# Side-chain substitutions in a minibinder designed against guanylate kinase

The target was a guanylate kinase from Eubacteriales, an enzyme that phosphorylates GMP to GDP. The site lay in the C-terminal part of the sequence and spanned helices, strands and their connecting loops.

Target sequence: MNKGKLIVISGPSGAGKGTVIKQVLRRKDNVALSVSCTTRAPRPGEQEGVDYYYVSKEKFAQMIEEDGFLEYESFFDNSYGTPEEPVRKQLAQGINVILEIDVKGGMNIKKKVPEAELIFIAPPSMEILRSRLVGRKTETPDQIEKRTKRAFEEMQYQEQYDYVVVNDDLQQAVQQVIDIIEK

The starting design was a 70-residue minibinder of two helices joined by a loop: EEIEELIRRVRRLMERAYRAYVRRVREAAKAGKPYQRPYTRGLFEDFREAVKLYLLLEAEREAERRRRRR

Co-folded model of the target and the binder:
Amino acid sequence: MNKGKLIVISGPSGAGKGTVIKQVLRRKDNVALSVSCTTRAPRPGEQEGVDYYYVSKEKFAQMIEEDGFLEYESFFDNSYGTPEEPVRKQLAQGINVILEIDVKGGMNIKKKVPEAELIFIAPPSMEILRSRLVGRKTETPDQIEKRTKRAFEEMQYQEQYDYVVVNDDLQQAVQQVIDIIEK
Amino acid sequence: EEIEELIRRVRRLMERAYRAYVRRVREAAKAGKPYQRPYTRGLFEDFREAVKLYLLLEAEREAERRRRRR
Repeated sequence: MNKGKLIVISGPSGAGKGTVIKQVLRRKDNVALSVSCTTRAPRPGEQEGVDYYYVSKEKFAQMIEEDGFLEYESFFDNSYGTPEEPVRKQLAQGINVILEIDVKGGMNIKKKVPEAELIFIAPPSMEILRSRLVGRKTETPDQIEKRTKRAFEEMQYQEQYDYVVVNDDLQQAVQQVIDIIEK
Repeated sequence: EEIEELIRRVRRLMERAYRAYVRRVREAAKAGKPYQRPYTRGLFEDFREAVKLYLLLEAEREAERRRRRR
């Protein structure tokens, strides 16, 4: 009766999903953002237990062997994963838990936790998405092209999500996500 | 060059298809139904095919660039 909902929020870089999530967390005290584990070193300004749980590669591998992740993914020399126990504890307390993860992680969650609600934050146009990917950076044309290609590939996963929220007006997008969580 | 022109044409088609899809998603949200796959399926399929073609053309362009470096 009092269990919280597991919510997956995904969307391409440039769609503004982080900003939407931040606003949801500010407006709702019964919603929490899951803290992922990572094997990378902390960046300046990041805090243990707030931004990530920073673990060794050996500990991460041990957690995999113990089936301690709801989902995990490796990228180059670093791994990221959602620890299962903290999430289940928050859900049992009636807290709705957001997993901010990429589309591969979202598909893994859907397989392992079929009752999870998957929300895709979509840009209002491909032109706007592209402009945000190339906006303030002075990258090479090749680097911009690779990021754009990855973002476009991620856009194809919208069909597999339970809900699509178009982020044009931020407050409207935030309200739509809140409505989905509260049903 | 010809592949650059093809990429530009497919990008325009992709944008048109995506905007039509987004318009339908927004209409569903205004009606209190934030996503209704049957309403958007054909429009999303148009967008998906345009993305596939765009990505194929980008891969072909990259392959030609590699061959020229040899």

All structures were models, and every gain, loss or retention of binding was calculated rather than measured. Each mutant was compared with the parent sequence, meaning the best design up to that point. Below, positions up to 70 belong to the binder, and those above 120 to the target.

## A29H and V51L

The first mutant combined A29H in helix 1 with V51L in helix 2, and its predicted affinity rose. Whereas A29 had only grazed the target's Q176, histidine packed against it and hydrogen-bonded to the backbone of V164. Leucine kept valine's partners, F152 and Q156. Elsewhere, the binder's Y21 and T40 gained hydrogen bonds to E159, while R48 lost its salt bridge to that residue. Either better reach at position 29 or fuller packing at 51 could have been responsible, since neither was tested alone. This mutant became the parent sequence.

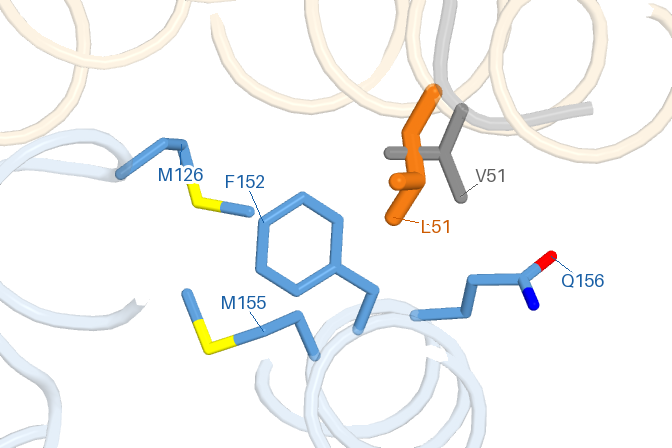
V51L is shown with target residues M126, F152, M155 and Q156; in all close-ups the old side chain is gray, the new one orange and the target's residues blue. The close-ups each come from a single predicted structure, whose polar contacts are dashed; a bond that most other predictions lack is treated as absent in the text.

## R26I

R26I, in helix 1, left predicted affinity about the same. Arginine had formed a salt bridge with the target's D168, whereas isoleucine packed against V166. The nonpolar contact may have compensated for the lost charge pair, but the substitution was not retained.

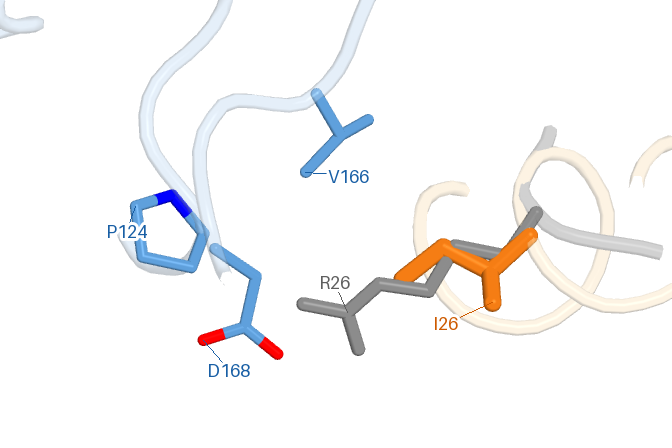
R26I is shown with target residues P124, V166 and D168.

## R48I

The helix 2 substitution R48I produced a poorer predicted binder and was discarded. Both side chains lay against the target's Q156, so the local contact explained little. Further away, the binder's E15 lost its hydrogen bonds to the backbone of M126 and E127. A branched, uncharged residue here may have changed how the helices sat on the target.

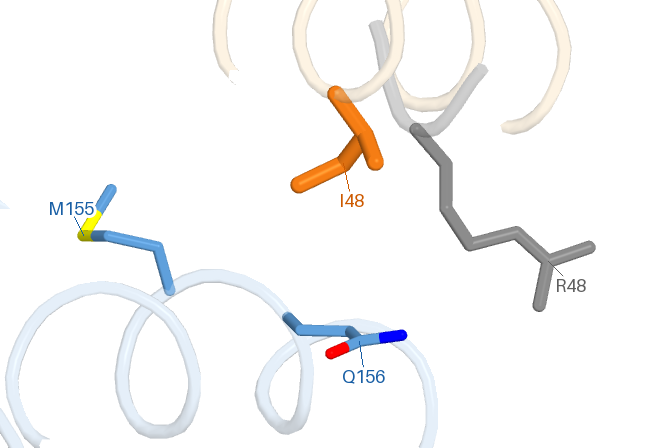
R48I is shown beside target residues M155 and Q156.

## Y18F and R26H

With Y18F and R26H together in helix 1, predicted affinity was essentially unchanged, and the parent sequence was kept. Phenylalanine preserved tyrosine's packing against the target's P123, S125, M126 and M155 but lacked the hydroxyl that had bonded to the P123 backbone. Histidine, like isoleucine before it, exchanged the D168 salt bridge for contact with V166. Unless the substitutions offset each other, the ring at position 18 mattered more than its hydroxyl.

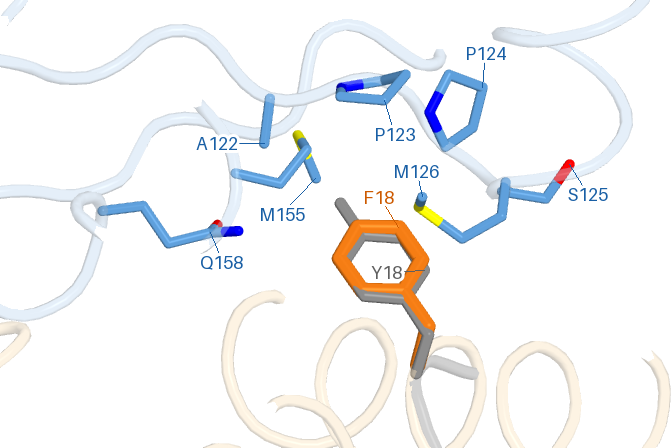
Y18F is shown among target residues including P123, S125, M126 and M155.

## Y21F and L51G

A mutant carrying Y21F in helix 1 and L51G in helix 2 was expected to be a much weaker binder and was dropped. Y21 had packed against and hydrogen-bonded to the target's Q158 and E159; phenylalanine kept only the packing on Q158. Glycine gave up leucine's contacts with F152 and Q156, and the backbone bonds made by the binder's E15 also disappeared. Glycine can both leave a cavity and destabilize a helix, but its effect could not be separated from that of the missing hydroxyl.

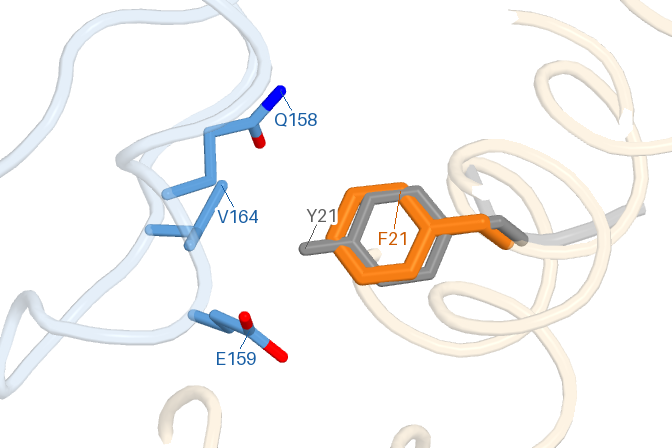
Y21F is shown with target residues Q158, E159 and V164.

## L55W

Predicted affinity fell with L55W in helix 2, so leucine stayed. It had rested on the target's E153, whereas tryptophan lay against K149. The bulky indole may have fitted poorly in the space leucine occupied against this charged helix face.

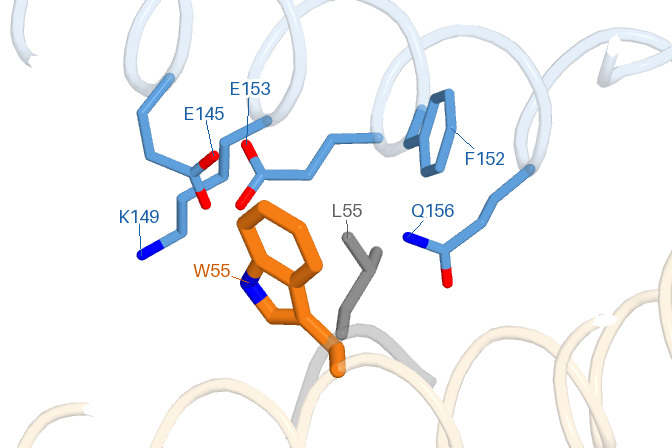
L55W is shown near target residues K149, F152 and E153.

## Y18W

Y18W, in helix 1, gave a poorer predicted binder and was not adopted. Tryptophan kept tyrosine's packing partners and its bond to the target's P123 backbone, and also reached A122 and Q158. However, the binder's Y21 and T40 both lost their hydrogen bonds to E159. The larger ring may have crowded its neighbors, so that wider contact did not mean a better fit.

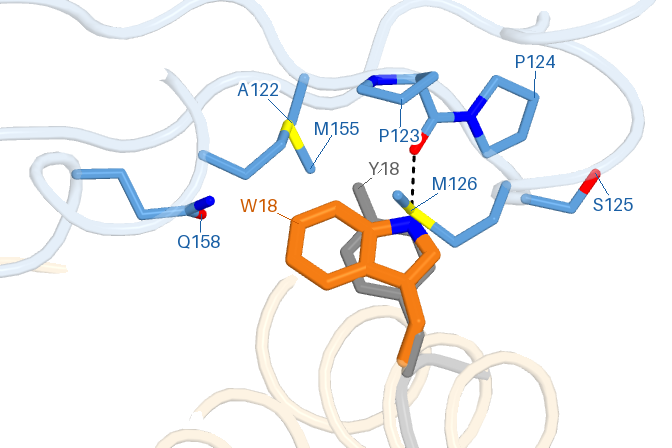
Y18W is shown with target residues including A122, P123, M126, M155 and Q158.

## Y35W

The loop substitution Y35W made no appreciable difference to predicted affinity and was set aside. Tyrosine had packed on and hydrogen-bonded to the target's Y163. Tryptophan kept the packing, lost the bond and reached the C-terminal K183, suggesting that either aromatic residue could cover this surface.

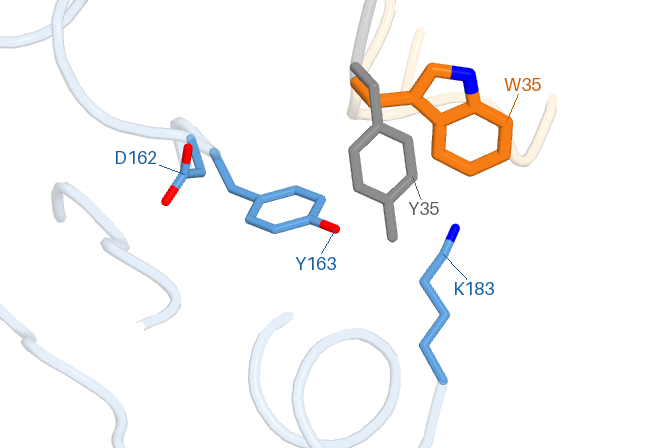
Y35W is shown with target residues D162, Y163 and K183.

## E15K

Reversing a charge in helix 1 with E15K decreased predicted affinity, and glutamate was kept. E15 had packed on the target's M126 and hydrogen-bonded to the backbone of M126 and E127, whereas lysine merely lay against E127. These target residues begin a helix, where exposed backbone NH groups favor an acceptor such as a carboxylate. Lysine cannot play that capping role, which probably outweighed any attraction to E127.

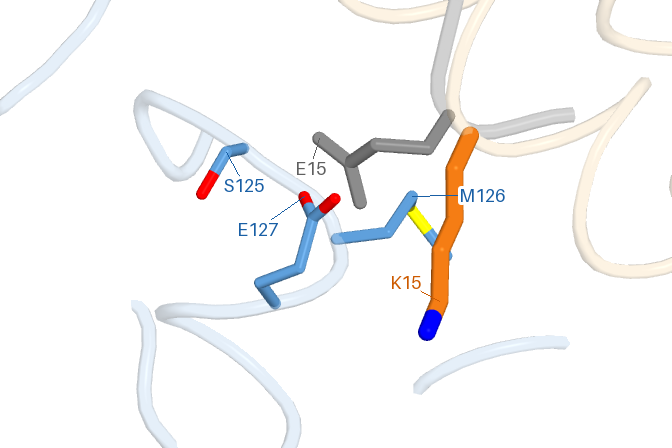
E15K is shown with target residues S125, M126 and E127.

## R11F

The helix 1 mutant R11F was expected to be a stronger binder. Arginine had made no persistent contact, and in the starting model it lay near the like-charged R130 of the target. Phenylalanine packed against M126, E127, R130 and F152. The binder's M14 also regained contact with F152, and E15 added a hydrogen bond to S125, although Y21 lost its bond to E159. The ring probably helped by covering a largely nonpolar patch that arginine had left unused. This mutant became the parent sequence, carrying A29H and V51L with it.

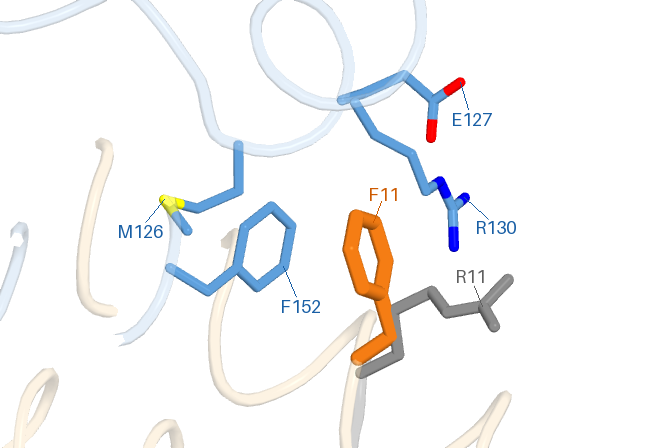
R11F is shown with target residues M126, E127, R130 and F152.

## R37M and E45R

Predicted affinity held roughly steady when R37M and E45R were introduced into helix 2, and neither was carried forward. Methionine retained arginine's packing on the target's E159 but lost its hydrogen bonds to the backbone of E159 and Y161. Neither residue at position 45 made lasting contact. The binder's T40 lost its bond to E159 while R48 regained its salt bridge there, which may have offset the losses.

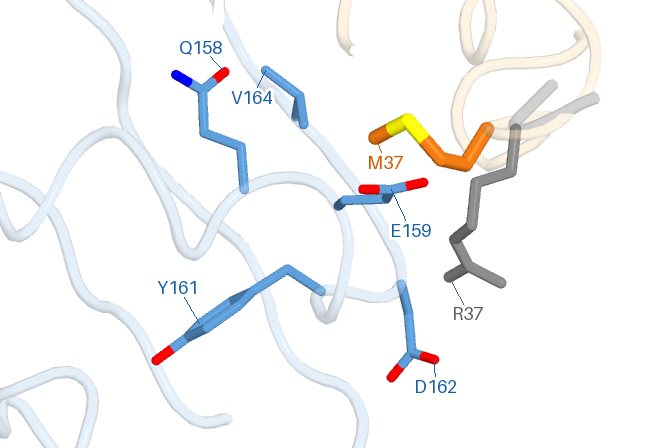
R37M is shown near target residues E159, Y161 and D162.

## R48L

R48L, in helix 2, caused a large fall in predicted affinity and was rejected. Arginine had only brushed the target's Q156, whereas leucine packed on both M155 and Q156. The binder's L51 and L55 also found new partners, but F11 lost E127 and F152, and M14 lost F152. As with isoleucine, a hydrophobic residue here seemed to shift the interface at the expense of helix 1. Losing a positive charge near E159 may also have contributed to both results.

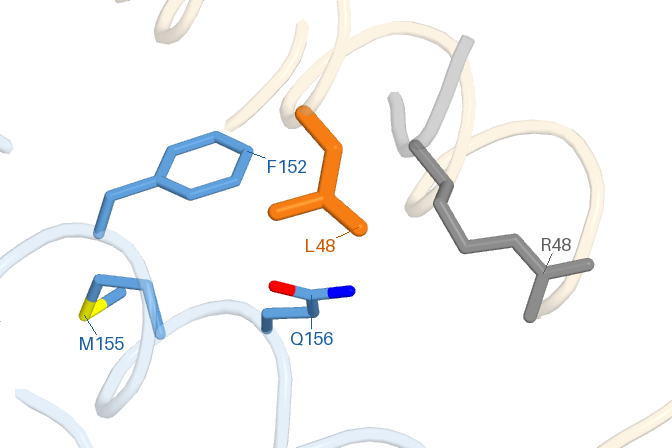
R48L is shown with target residues F152, M155 and Q156.

## E15D and K52F

Pairing E15D in helix 1 with K52F in helix 2 gave a comparable predicted binder, so the parent sequence stood. Aspartate kept the packing and backbone bond to the target's M126 but lost glutamate's bonds to S125 and E127. K52 had scarcely reached Q156, and phenylalanine found no steady partner. Set beside E15K, this suggested that a shorter carboxylate could still cap the target helix.

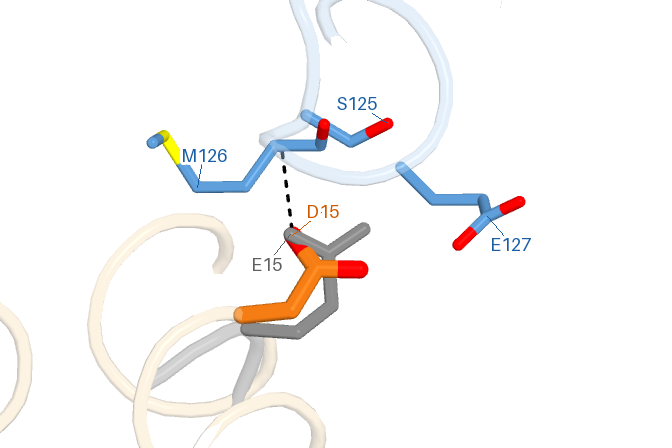
E15D is shown with target residues S125, M126 and E127.

## P34M

P34M, in the loop, neither raised nor lowered predicted affinity appreciably and was not kept. Proline had touched the target's Y163, and methionine extended that contact to D179, I180 and K183. However, the binder's Y35 lost its packing on Y163, and V25 its packing on V164. These losses, or greater loop flexibility, may have cancelled the gain.

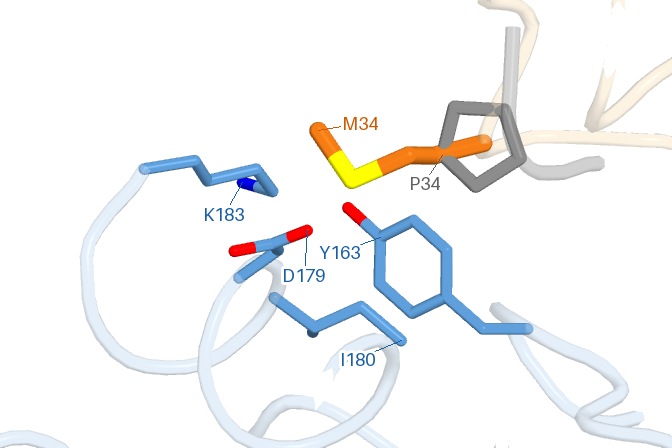
P34M is shown with target residues Y163, D179, I180 and K183.

## Q36S and A59D

The mutant with Q36S in the loop and A59D in helix 2 matched the parent sequence in predicted affinity and did not replace it. Neither residue at position 36 engaged the target steadily. Aspartate, unlike alanine, formed a salt bridge with the target's K149, but such peripheral charge pairs compete with water and this one may have added little.

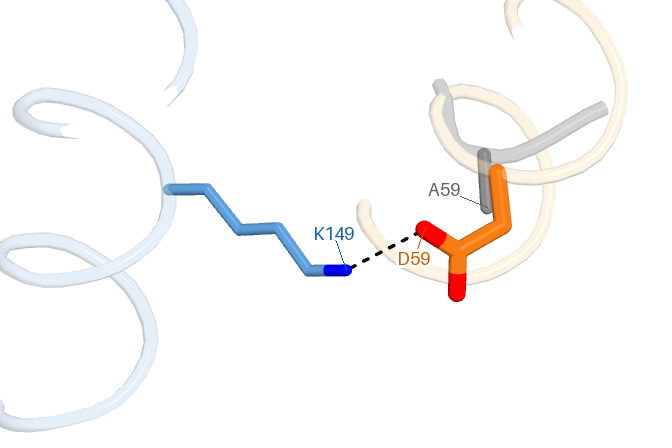
A59D is shown with target residue K149.

## L55R and R61E

Together, L55R and R61E in helix 2 decreased predicted affinity and were not retained. Arginine lay against the target's E153 as leucine had, without forming a salt bridge. R61 had only just reached E145, and glutamate made no stable contact. The binder's M14 also lost F152, and T40 lost E159. Poorer packing at position 55 or added negative charge near E145 could each have been the cause.

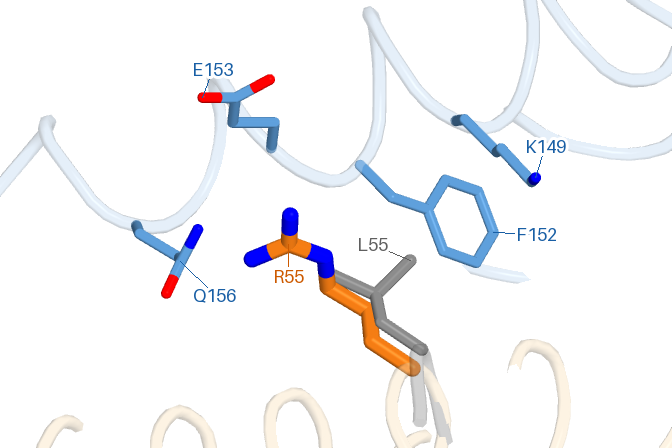
L55R is shown with target residues K149, F152, E153 and Q156.

## The resulting design and the preferences of the target

The best design carried R11F, A29H and V51L. It was a far better predicted binder than the starting design, and its interface was modelled with confidence.

Final sequence: EEIEELIRRVFRLMERAYRAYVRRVREAHKAGKPYQRPYTRGLFEDFREALKLYLLLEAEREAERRRRRR

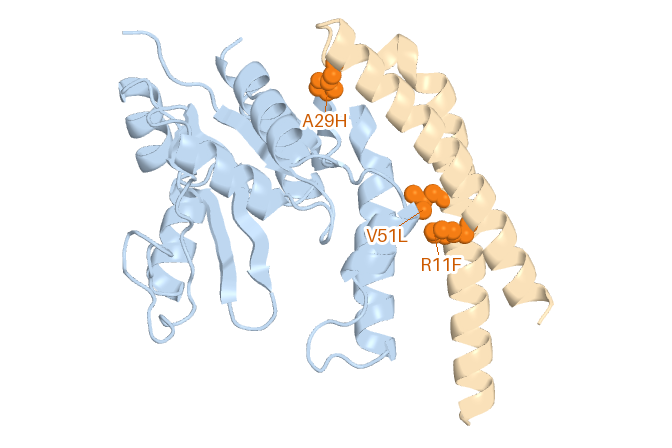
The final complex is shown with the target in pale blue, the binder in pale orange and the side chains that differ from the start as orange spheres.

The predictions favored a hydrophobic center over the target's M126, F152 and M155, with phenylalanine at binder position 11 and tyrosine, or probably phenylalanine, at 18. The binder's M14, F47 and Y54 completed this patch, and V22, V25 and F44 extended the packing, although none of these was varied. Leucine suited positions 51 and 55, with the gain at 51 inseparable from that at 29.

Around this center, the models favored a carboxylate at 15 to cap the target helix, histidine at 29 to reach the V164 backbone, and arginine at 48. Tyrosine at 21 bonded to Q158, though its contribution was not isolated. Positions 26, 34 and 35 tolerated the alternatives tried.

The predictions disfavored lysine at 15, tryptophan at 18 or 55, and aliphatic replacements at 48, as well as the pairs Y21F with L51G and L55R with R61E. Additional contacts appeared to raise predicted affinity only when they filled unused space without disturbing the central packing or the helix cap.